Mutating an antibody Fv against CadC

The target is the cadmium resistance transcriptional regulatory protein CadC from Listeria monocytogenes.

Target sequence: MTVDICEITCIDEEKVKRVKTGLETVEVTTISQIFKILSDETRVKIVYALLTENELCVCDLANIVEATVAATSHHLRFLKKQGIANYRKDGKLVYYSLANERVRDRIKLILLNFEGVGV

Starting Fv, with the heavy chain (HC) and light chain (LC) each numbered sequentially: VH: EVQLVQSGAEVKKPGESLKISCKGSGYDFDDYDIGWVRQMPGKGLEWMGDIDPFKDETTYSEKFKVQVTISADKSISTAYLQWSSLKASDTAMYYCARTPDYDSGDYIEPLAYWGQGTLVTVSS VL: DIVMTQTPLSLSVTPGQPASISCRSSQSLLDSNGNTYLHWYLQKPGQSPQLLIYKVSNRASGVPDRFSGSGSGTDFTLKISRVEAEDVGVYYCSQDVKSPLTFGQGTKVEIK

Predicted structure:
């Protein structure tokens, strides 16, 4: 006879508790965000370029990813809003970089190990 | 369907404060700068300054730097132009306009969208 | 500041005839990226300004092809090949290559 202490019936309360406890230490939202960002080929190329160089202007990024300035700028504004990229203005030029060392390290880790991930 | 809708006409006395607004719609508000342009009666256009709503950073024309405050509240997609103490010489039409975000690396249409204007009359 | 000087300040045109407005800047409007940041605006009577031409010669969306821009360096021209009644208003050139953004004095275009 099992006392149900969940909102729904639990089959194995100890497994449920162990996993729930473990989830408290996992940055689930951050992980989901990173994969959303990397789900677009152009954004992967942009992020790779910003890992390779400290900062790049929008025109140079557009040339690297072989896209229009408008399309490249759209992706950069998306990365900015997600906290992945930041910018500085210098006259007419806007230079983008990865937002900080923490973001840089996370992206670097994923790209270095990405070959092992299949479709 | 980018739109900039400004607050209504104001009639004020010298020394009073005033805050006029410009509400943007049809785009992501913090992606683009909002600029303010003054037109004195019968005169041309003068750029007053602009704001980057994302960074909360303002740039002022030196002429207007001490006279006005430019601000924004991105939670309601609204930019503001504010005087602490109006003068009769502040009587003018004031326009907001969307300027290009400097993160594009190039300007295509720097003041492509304009508000309808706010007439400020300061009686003296 | 970059001073923008327009000539003429007033222009009266017979309908169907061409019109030409000159704008001169006190400094080159060419940026190191090869772009020239000279723009034209029209303010029709009782209306807000509207963008006509950006970066010397590019027509903004919805602008008729009777409007054309040309020039380089410090000397620029707006041409209207056949002036129509709806073209009346004040025309402004502007630059944004350097802060502060500056406008010309305006050219008032009227129909005779």
């Amino acid at each position: 006879m099992t006392v149900d202490i969940c909102e729904i019936t639990c089959i194995d309360e100890e497994k449920v508790k162990r996993v729930k406890t473990g989830l408290e230490t996992v940055e689930v939202t951050t992980i989901s965000q990173i994969f959303k960002i990397l789900s677009d080929e152009t954004r992967v190329k942009i992020v790779y370029a910003l890992l390779t160089e400290n900062e790049l202007c929008v025109c140079d990024l557009a040339n690297i990813v072989e896209a229009t300035v408008a399309a490249t700028s759209h992706h950069l504004r998306f990365l900015k809003k997600q906290g992945i990229a930041n910018y500085r203005k210098d006259g007419k030029l806007v230079y983008y970089s990865l937002a900080n060392e923490r973001v840089r390290d996370r992206i670097k880790l994923i790209l270095l190990n990405f070959e092992g991930v299949g479709v | 369907e980018v739109q900039l809708v400004q607050s209504g006409a104001e009639v004020k006395k010298p020394g009073e404060s005033l805050k006029i607004s410009c509400k943007g719609s049809g785009y992501d508000f913090d992606d683009y700068d909002i600029g303010w342009v003054r037109q004195m009666p019968g005169k041309g256009l003068e750029w007053m300054g602009d704001i980057d709503p994302f960074k909360d950073e303002t740039t002022y024309s030196e002429k207007f730097k001490v006279q006005v405050t430019i601000s924004a509240d991105k939670s309601i997609s609204t930019a503001y132009l504010q005087w602490s103490s109006l003068k009769a010489s502040d009587t003018a039409m004031y326009y907001c306009a969307r300027t290009p975000d400097y993160d594009s690396g190039d300007y295509i249409e720097p003041l492509a969208y304009w508000g309808q204007g706010t007439l400020v009359t300061v009686s003296s | 500041d970059i001073v923008m000087t327009q000539t003429p300040l007033s222009l009266s045109v017979t309908p169907g005839q061409p019109a030409s407005i000159s704008c001169r800047s006190s400094q080159s409007l060419l940026d190191s990226n090869g772009n020239t940041y000279l723009h034209w605006y029209l303010q029709k009577p009782g209306q807000s300004p509207q963008l006509l031409i950006y970066k010397v010669s590019n027509r903004a969306s919805g602008v008729p092809d009777r409007f054309s821009g040309s020039g380089s360096g410090t000397d620029f021209t707006l041409k209207i090949s056949r002036v129509e009644a709806e073209d009346v208003g004040v025309y402004y050139c502007s630059q944004d290559v350097k802060s502060p953004l500056t406008f010309g004095q305006g050219t008032k275009v009227e129909i005779k």

All structures and effects on binding described here are computed predictions, not laboratory measurements.

Round 1 is HC D52F+D103Q+G105Q. HC D52, in CDR-H2, hydrogen bonds to target Y87 and forms a salt bridge with K89. In CDR-H3, D103 has no stable contact and G105 grazes the target. The predicted effect on binding is severely detrimental. No reliable pose emerges, but phenylalanine cannot pair with a lysine's charge, which may contribute.

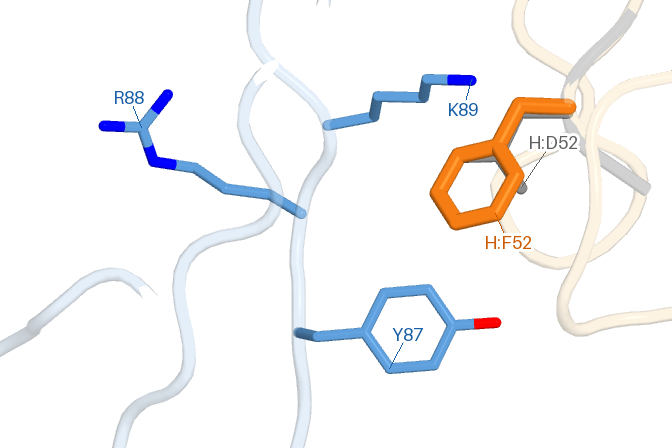
HC D52F near target Y87, R88 and K89, with the old binder overlaid on the new pose, the old side chain gray, the new one orange and target residues blue. The close-ups each come from a single predicted structure, whose polar contacts are dashed; the text counts only contacts that most of the models share.

Round 2 is HC K55Y+Y102E+D103L. HC K55 rests against target Y87 and hydrogen bonds to its backbone, while HC Y102 brushes target V94. With these mutations, binding is expected to be far poorer. The Fv's placement is uncertain, so contacts cannot say why.

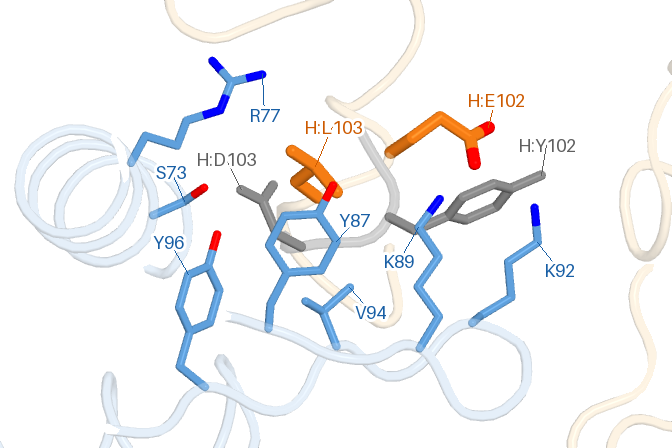
HC D103L+Y102E with target S73, R77, Y87, K89 and V94.

Round 3 is HC F54W+K55I+Y102D. HC F54 lies against target K80 and Y87, sharing the latter with HC K55. According to the model, the combination greatly decreases binding. There is no dependable pose, though isoleucine's inability to make a side-chain hydrogen bond is one possible cost.

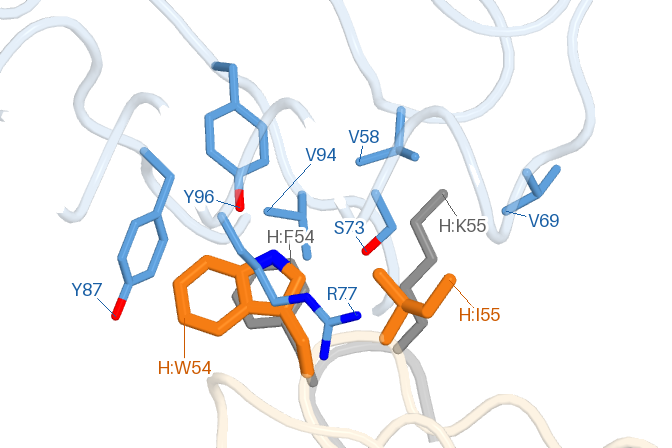
HC F54W+K55I in overlay, with target V58, V69, S73, R77 and Y87.

Round 4 is HC K55V with LC N33W+D96Y. Besides the HC K55 contact, this involves LC N33, which skims target L93, and LC D96, which holds target K92 through a salt bridge and a backbone hydrogen bond. Predicted binding falls far below the parent's. No clear pose forms, perhaps because polar contacts are removed from both chains at once.

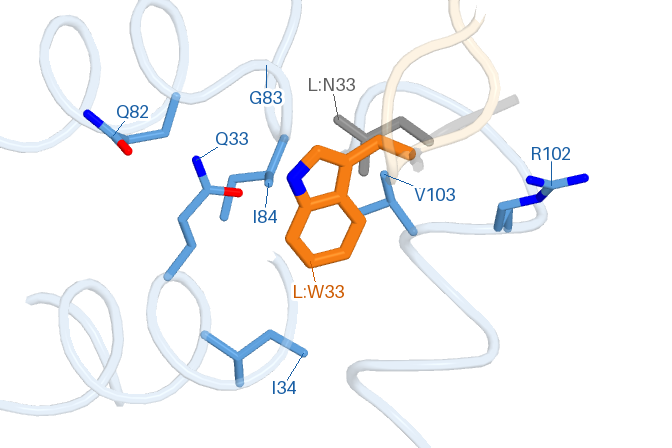
LC N33W in overlay, with target Q33, I34, Q82 and I84.

Round 5 is HC D103M+S104G with LC D31Y. HC D103 has no regular partner, HC S104 just reaches target V69, and LC D31, in CDR-L1, grazes target K92. The modelled effect on binding is positive, and this becomes the parent. LC Y31 lies against target G91 and K92 and hydrogen bonds to the D90 backbone, while HC Y107 gains a backbone hydrogen bond to target K92. The ring plausibly covers this loop better than a short aspartate, though the HC mutations may also help despite making little contact.

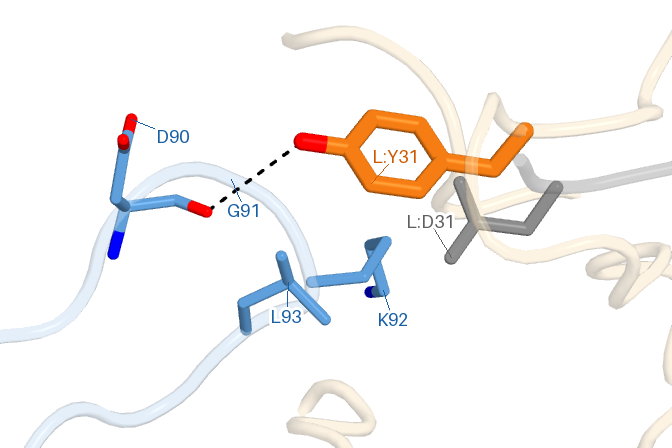
LC D31Y beside target D90, G91, K92 and L93.

Round 6 is HC F54W+P110A with LC L101V. Only HC F54 has steady contacts, with target K80 and Y87. The predicted effect on binding is about neutral, so the parent stays. HC W54 also reaches target K81, and in a shifted pose HC D101 pairs with target R77 while HC Y107 loses contacts with target K89 and K92. Gains and losses may cancel.

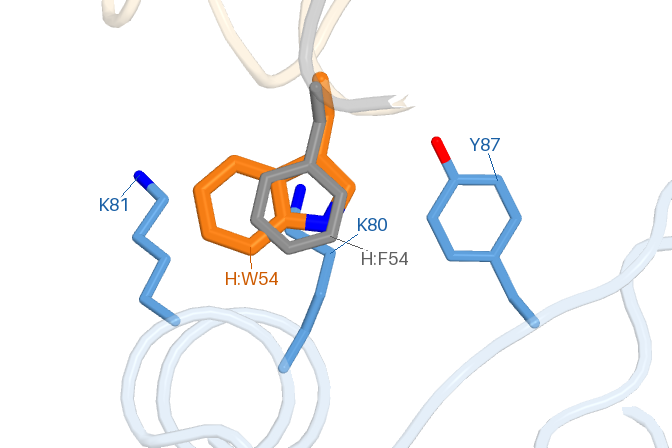
HC F54W with target K80, K81 and Y87.

Round 7 is HC F54Y+I108A with LC D96N. HC F54 sits on target K80 and Y87, HC I108 brushes target K92, and LC D96 pairs with that lysine. Binding is expected to be much poorer. HC Y54 keeps the ring contacts, but neutral LC N96 loses the salt bridge, and HC Y107 loses its hydrogen bonds to target K92. A looser hold on that lysine is a likely cause.

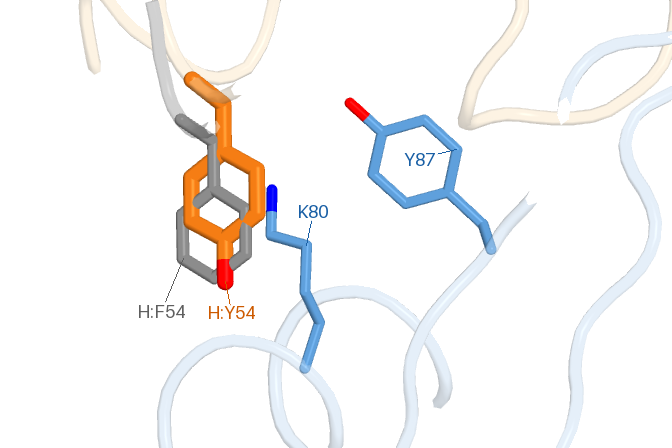
HC F54Y with target K80 and Y87.

Round 8 is HC D33N+K55Q with LC Y31H. HC D33 forms a salt bridge with target K89, HC K55 bonds to the target Y87 backbone, and LC Y31 covers target G91 and K92. In the model, these mutations sharply decrease binding. The pose is unresolved, so neutralizing HC D33 is only a suspect.

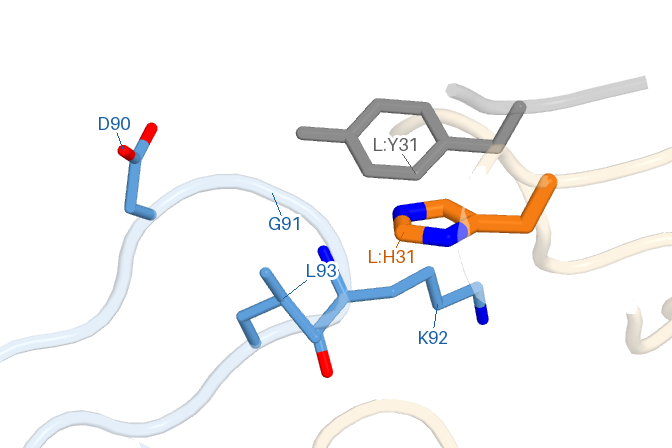
LC Y31H with target D90, G91, K92 and L93.

Round 9 is HC D28Y+D31Y+Y102D. Both CDR-H1 aspartates pair with target K81, HC D31 also with target K80, and HC Y102 contacts target V58 and S73. The prediction places this probably below the parent. The Fv docks differently, with both new tyrosines against target H74 and H75 and HC D102 against target R77. Losing the salt bridges may free it to move.

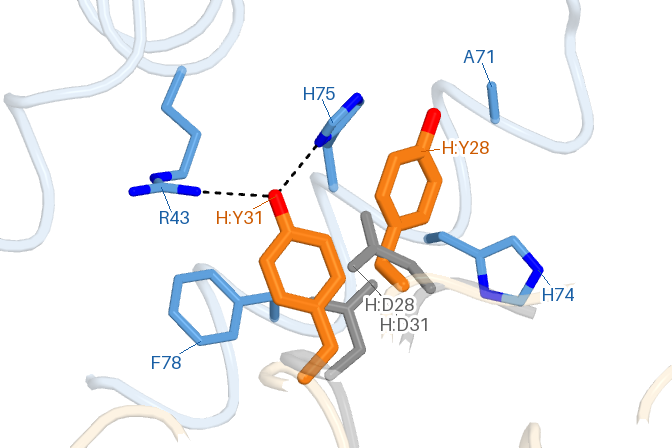
HC D28Y+D31Y in overlay, with target R43, A71, H74, H75 and F78.

Round 10 is HC P100Y+E109Q+P110V, all in CDR-H3. Neither proline consistently touches the target, and HC E109 only grazes target K92. The computed effect on binding is positive, giving a new parent. The new residues add no direct contacts, but HC D101 pairs with target R77, HC D52 and Y102 gain contacts with target Y87, and HC M103 now lies against target L76, R77 and K80. LC Y31 loses its hydrogen bond. Replacing two rigid prolines may let the loop settle differently.

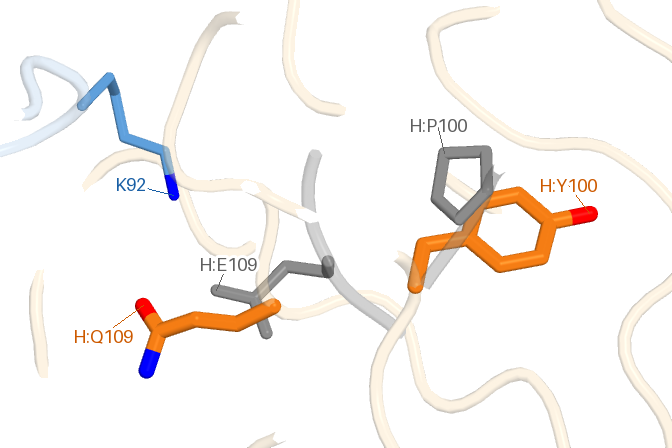
HC P100Y+E109Q with target K92.

Round 11 is HC D31Y+K55G+M103H. HC D31 pairs with target R77, K80 and K81, HC K55 bonds to target N86 and Y87, and HC M103 lies along the target's R77 helix. The predicted effect on binding is strongly detrimental. HC Y31 still touches target R77 and K81, but without salt bridges, and HC G55 and H103 have no stable partners. The losses probably add up.

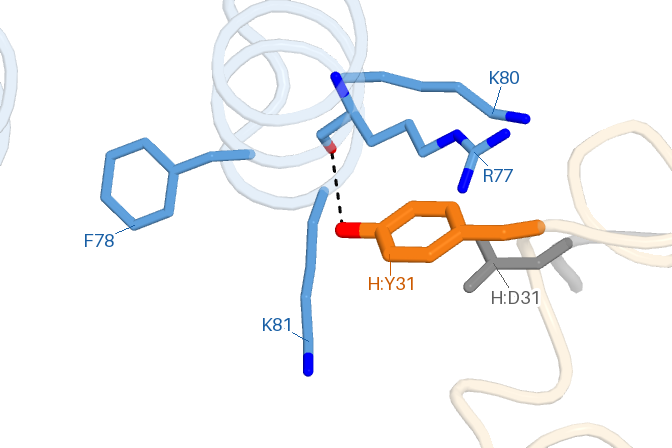
HC D31Y with target R77, F78, K80 and K81.

Round 12 is HC D31Y+K55F+G105E, replacing the same two charged residues and a glycine that skims target V58 and V94. Binding is expected to be far poorer. No trustworthy pose results, and the aromatic rings are presumably poor substitutes for the original polar contacts.

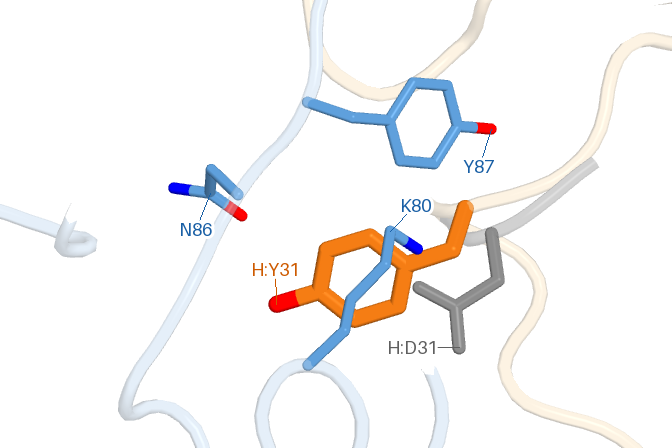
HC D31Y in overlay, with target K80, N86 and Y87.

Round 13 is HC D31T with LC Y31V+D96E. HC D31 faces the target's basic helix, and both LC residues contact target K92. According to the model, binding decreases. LC E96 preserves the salt bridge, but LC V31 hardly reaches the lysine and HC T31 merely rests on target R77. The lost charge and lost ring look like the main costs.

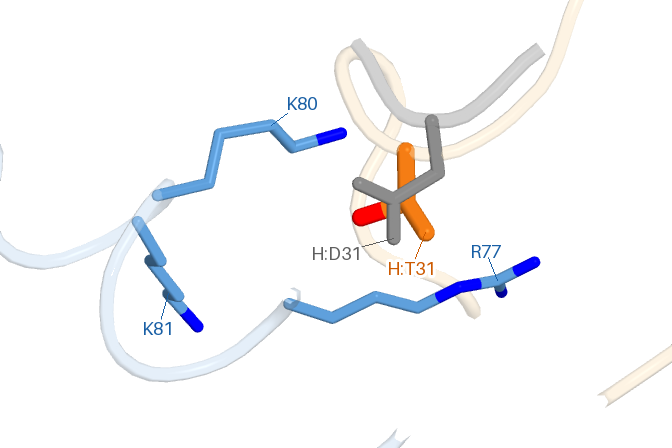
HC D31T with target R77, K80 and K81.

Round 14 is HC D31Y+D33Q with LC Y37W. The aspartates pair with the basic helix and target K89 respectively, and LC Y37 leans on target K92. Computed binding lands far below the parent's. LC W37 keeps that contact and HC Y31 hydrogen bonds to target R77, but both aspartates' salt bridges are gone, suggesting that hydrogen bonding cannot replace charge here.

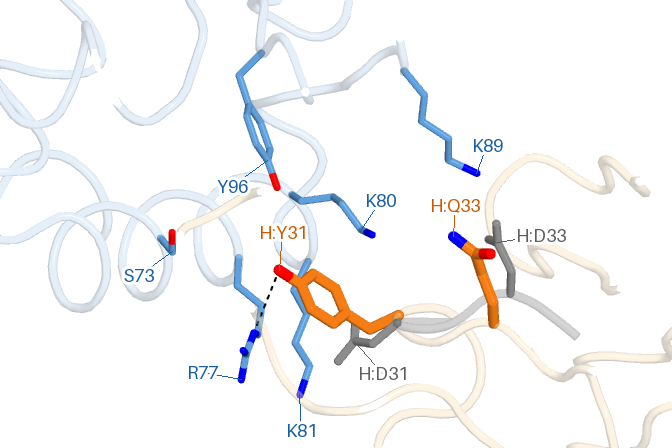
HC D31Y+D33Q with target R77, K80, K81 and K89.

Round 15 is HC D31Q+M103E+G104V. HC D31 and M103 both engage the basic helix, and HC G104 brushes target V58, V69 and S73. The modelled effect on binding is negative. HC V104 fits against target V69, A70 and S73, but HC Q31 offers only hydrogen bonds and HC E103 finds no steady partner. The added packing apparently does not cover those losses.

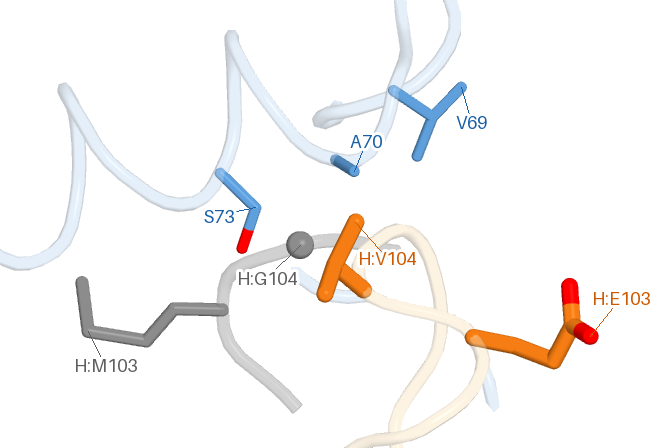
HC M103E+G104V in overlay, with target V69, A70 and S73.

Round 16 is HC F54Y+M103D+G105S. HC F54 contacts target K80 and Y87, HC M103 contacts target L76, R77, K80 and Y96, and HC G105 is peripheral. The predicted effect on binding is detrimental. HC Y54 keeps its partners, but HC D103 sits at target V69 and A70, and HC D31 and D101 lose salt bridges to target K81 and R77 respectively. Aspartate may be too short and polar to stand in for methionine.

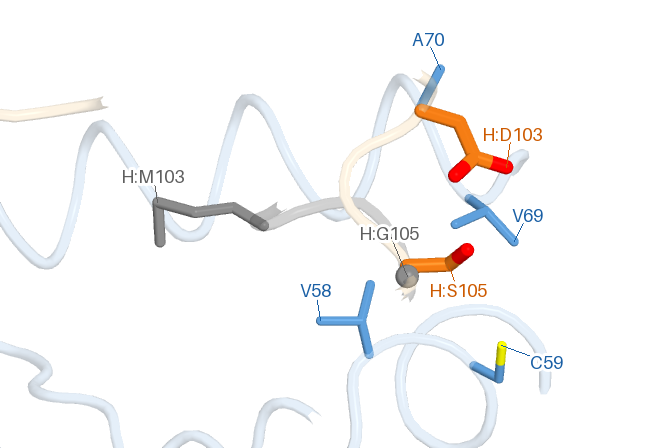
HC M103D+G105S in overlay, with target V58, C59, V69 and A70.

Round 17 is HC F54E+K55S with LC Y37E. Both HC residues lie against target Y87, and LC Y37 against target K92. Binding is expected to be much poorer. No convincing pose is found. Even near lysines, glutamate may not compensate for a ring that can lie along their hydrocarbon stems.

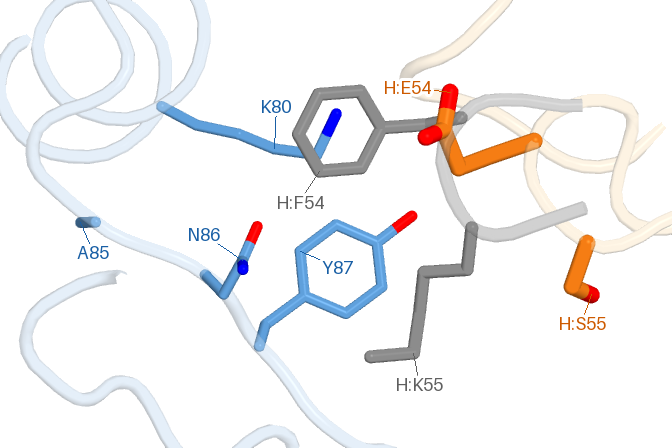
HC F54E+K55S with target K80, A85, N86 and Y87.

Round 18 is HC K55E+M103D with LC Y31H. The old residues contact target N86 and Y87, the basic helix, and K92, respectively. The model shows a large decrease in binding. LC H31 keeps its contact and HC D103 pairs with target R77, but HC E55 loses the hydrogen bonds and HC D28 and D31 lose salt bridges. Glutamate cannot donate a hydrogen bond to a backbone carbonyl, which may be part of the cost.

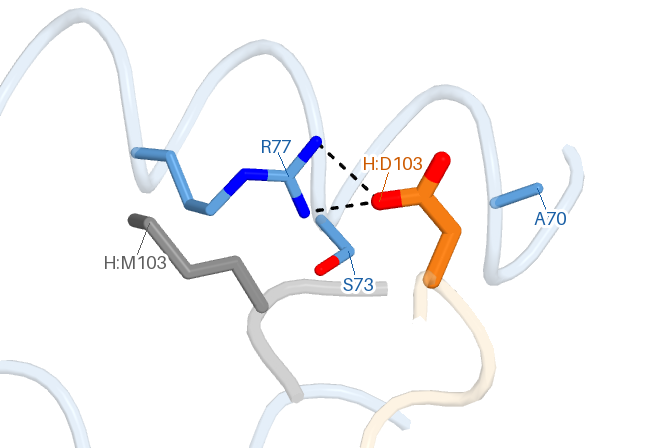
HC M103D in overlay, with target A70, S73 and R77.

Round 19 is HC K55Q+E57K+Y102D. HC K55 bonds to target N86 and Y87, HC E57 has no stable contact, and HC Y102 touches target Y87 and K89. The prediction places this slightly above the parent, and it is kept. HC Q55 preserves the hydrogen bonds, as an amide donor can, while HC K57 and D102 have no steady partners. HC M103 moves to target A70 and H74, LC Y31 reaches target L93, and HC D31 loses its salt bridge to target R77. These contacts do not clearly explain the small gain.

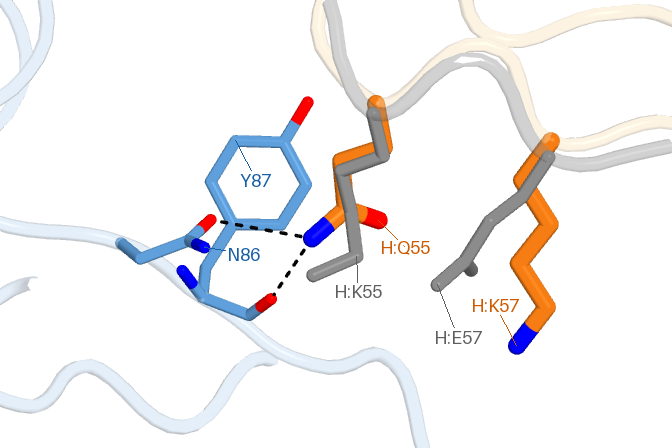
HC K55Q+E57K with target N86 and Y87.

That design is the best overall, carrying HC K55Q+E57K+P100Y+Y102D+D103M+S104G+E109Q+P110V and LC D31Y. It is predicted to bind far better than the starting Fv, with moderate confidence in the interface.

Final sequence: VH: EVQLVQSGAEVKKPGESLKISCKGSGYDFDDYDIGWVRQMPGKGLEWMGDIDPFQDKTTYSEKFKVQVTISADKSISTAYLQWSSLKASDTAMYYCARTYDDMGGDYIQVLAYWGQGTLVTVSS VL: DIVMTQTPLSLSVTPGQPASISCRSSQSLLYSNGNTYLHWYLQKPGQSPQLLIYKVSNRASGVPDRFSGSGSGTDFTLKISRVEAEDVGVYYCSQDVKSPLTFGQGTKVEIK

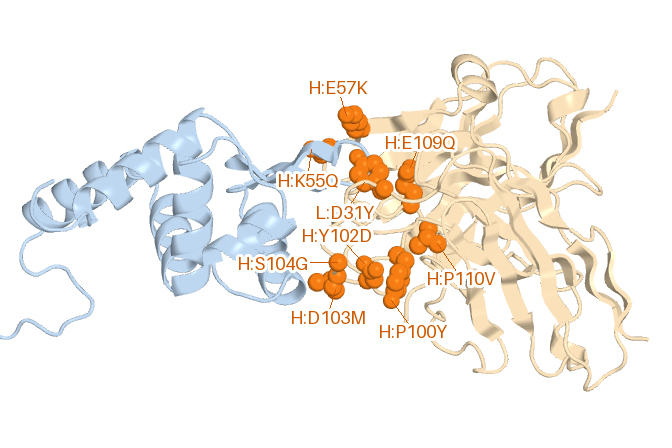
The whole final complex, with CadC pale blue, the Fv pale orange and side chains that differ from the start as orange spheres.

Against this basic face of CadC, the predictions favor well-placed acids: HC D28 and D31 at the target's K80 and K81 patch, HC D101 at target R77, HC D33 and D52 at target K89, and LC D96 at target K92. They also favor aromatics alongside, with HC F54 on target K80 and Y87 (tryptophan appears tolerated), and HC Y107, LC Y31 and LC Y37 around target K92. HC 55 seems to need a long hydrogen bond donor, lysine or glutamine, for target N86 and the Y87 backbone. The favored CDR-H3 has methionine at 103 and lacks the prolines at 100 and 110.

Since mutations always come in groups here, these individual preferences are inferences. The predictions argue against trading the paired acids for neutral or aromatic residues, replacing the contacting rings or HC M103 with acids, and putting a hydrophobic, tiny or acidic residue at HC 55.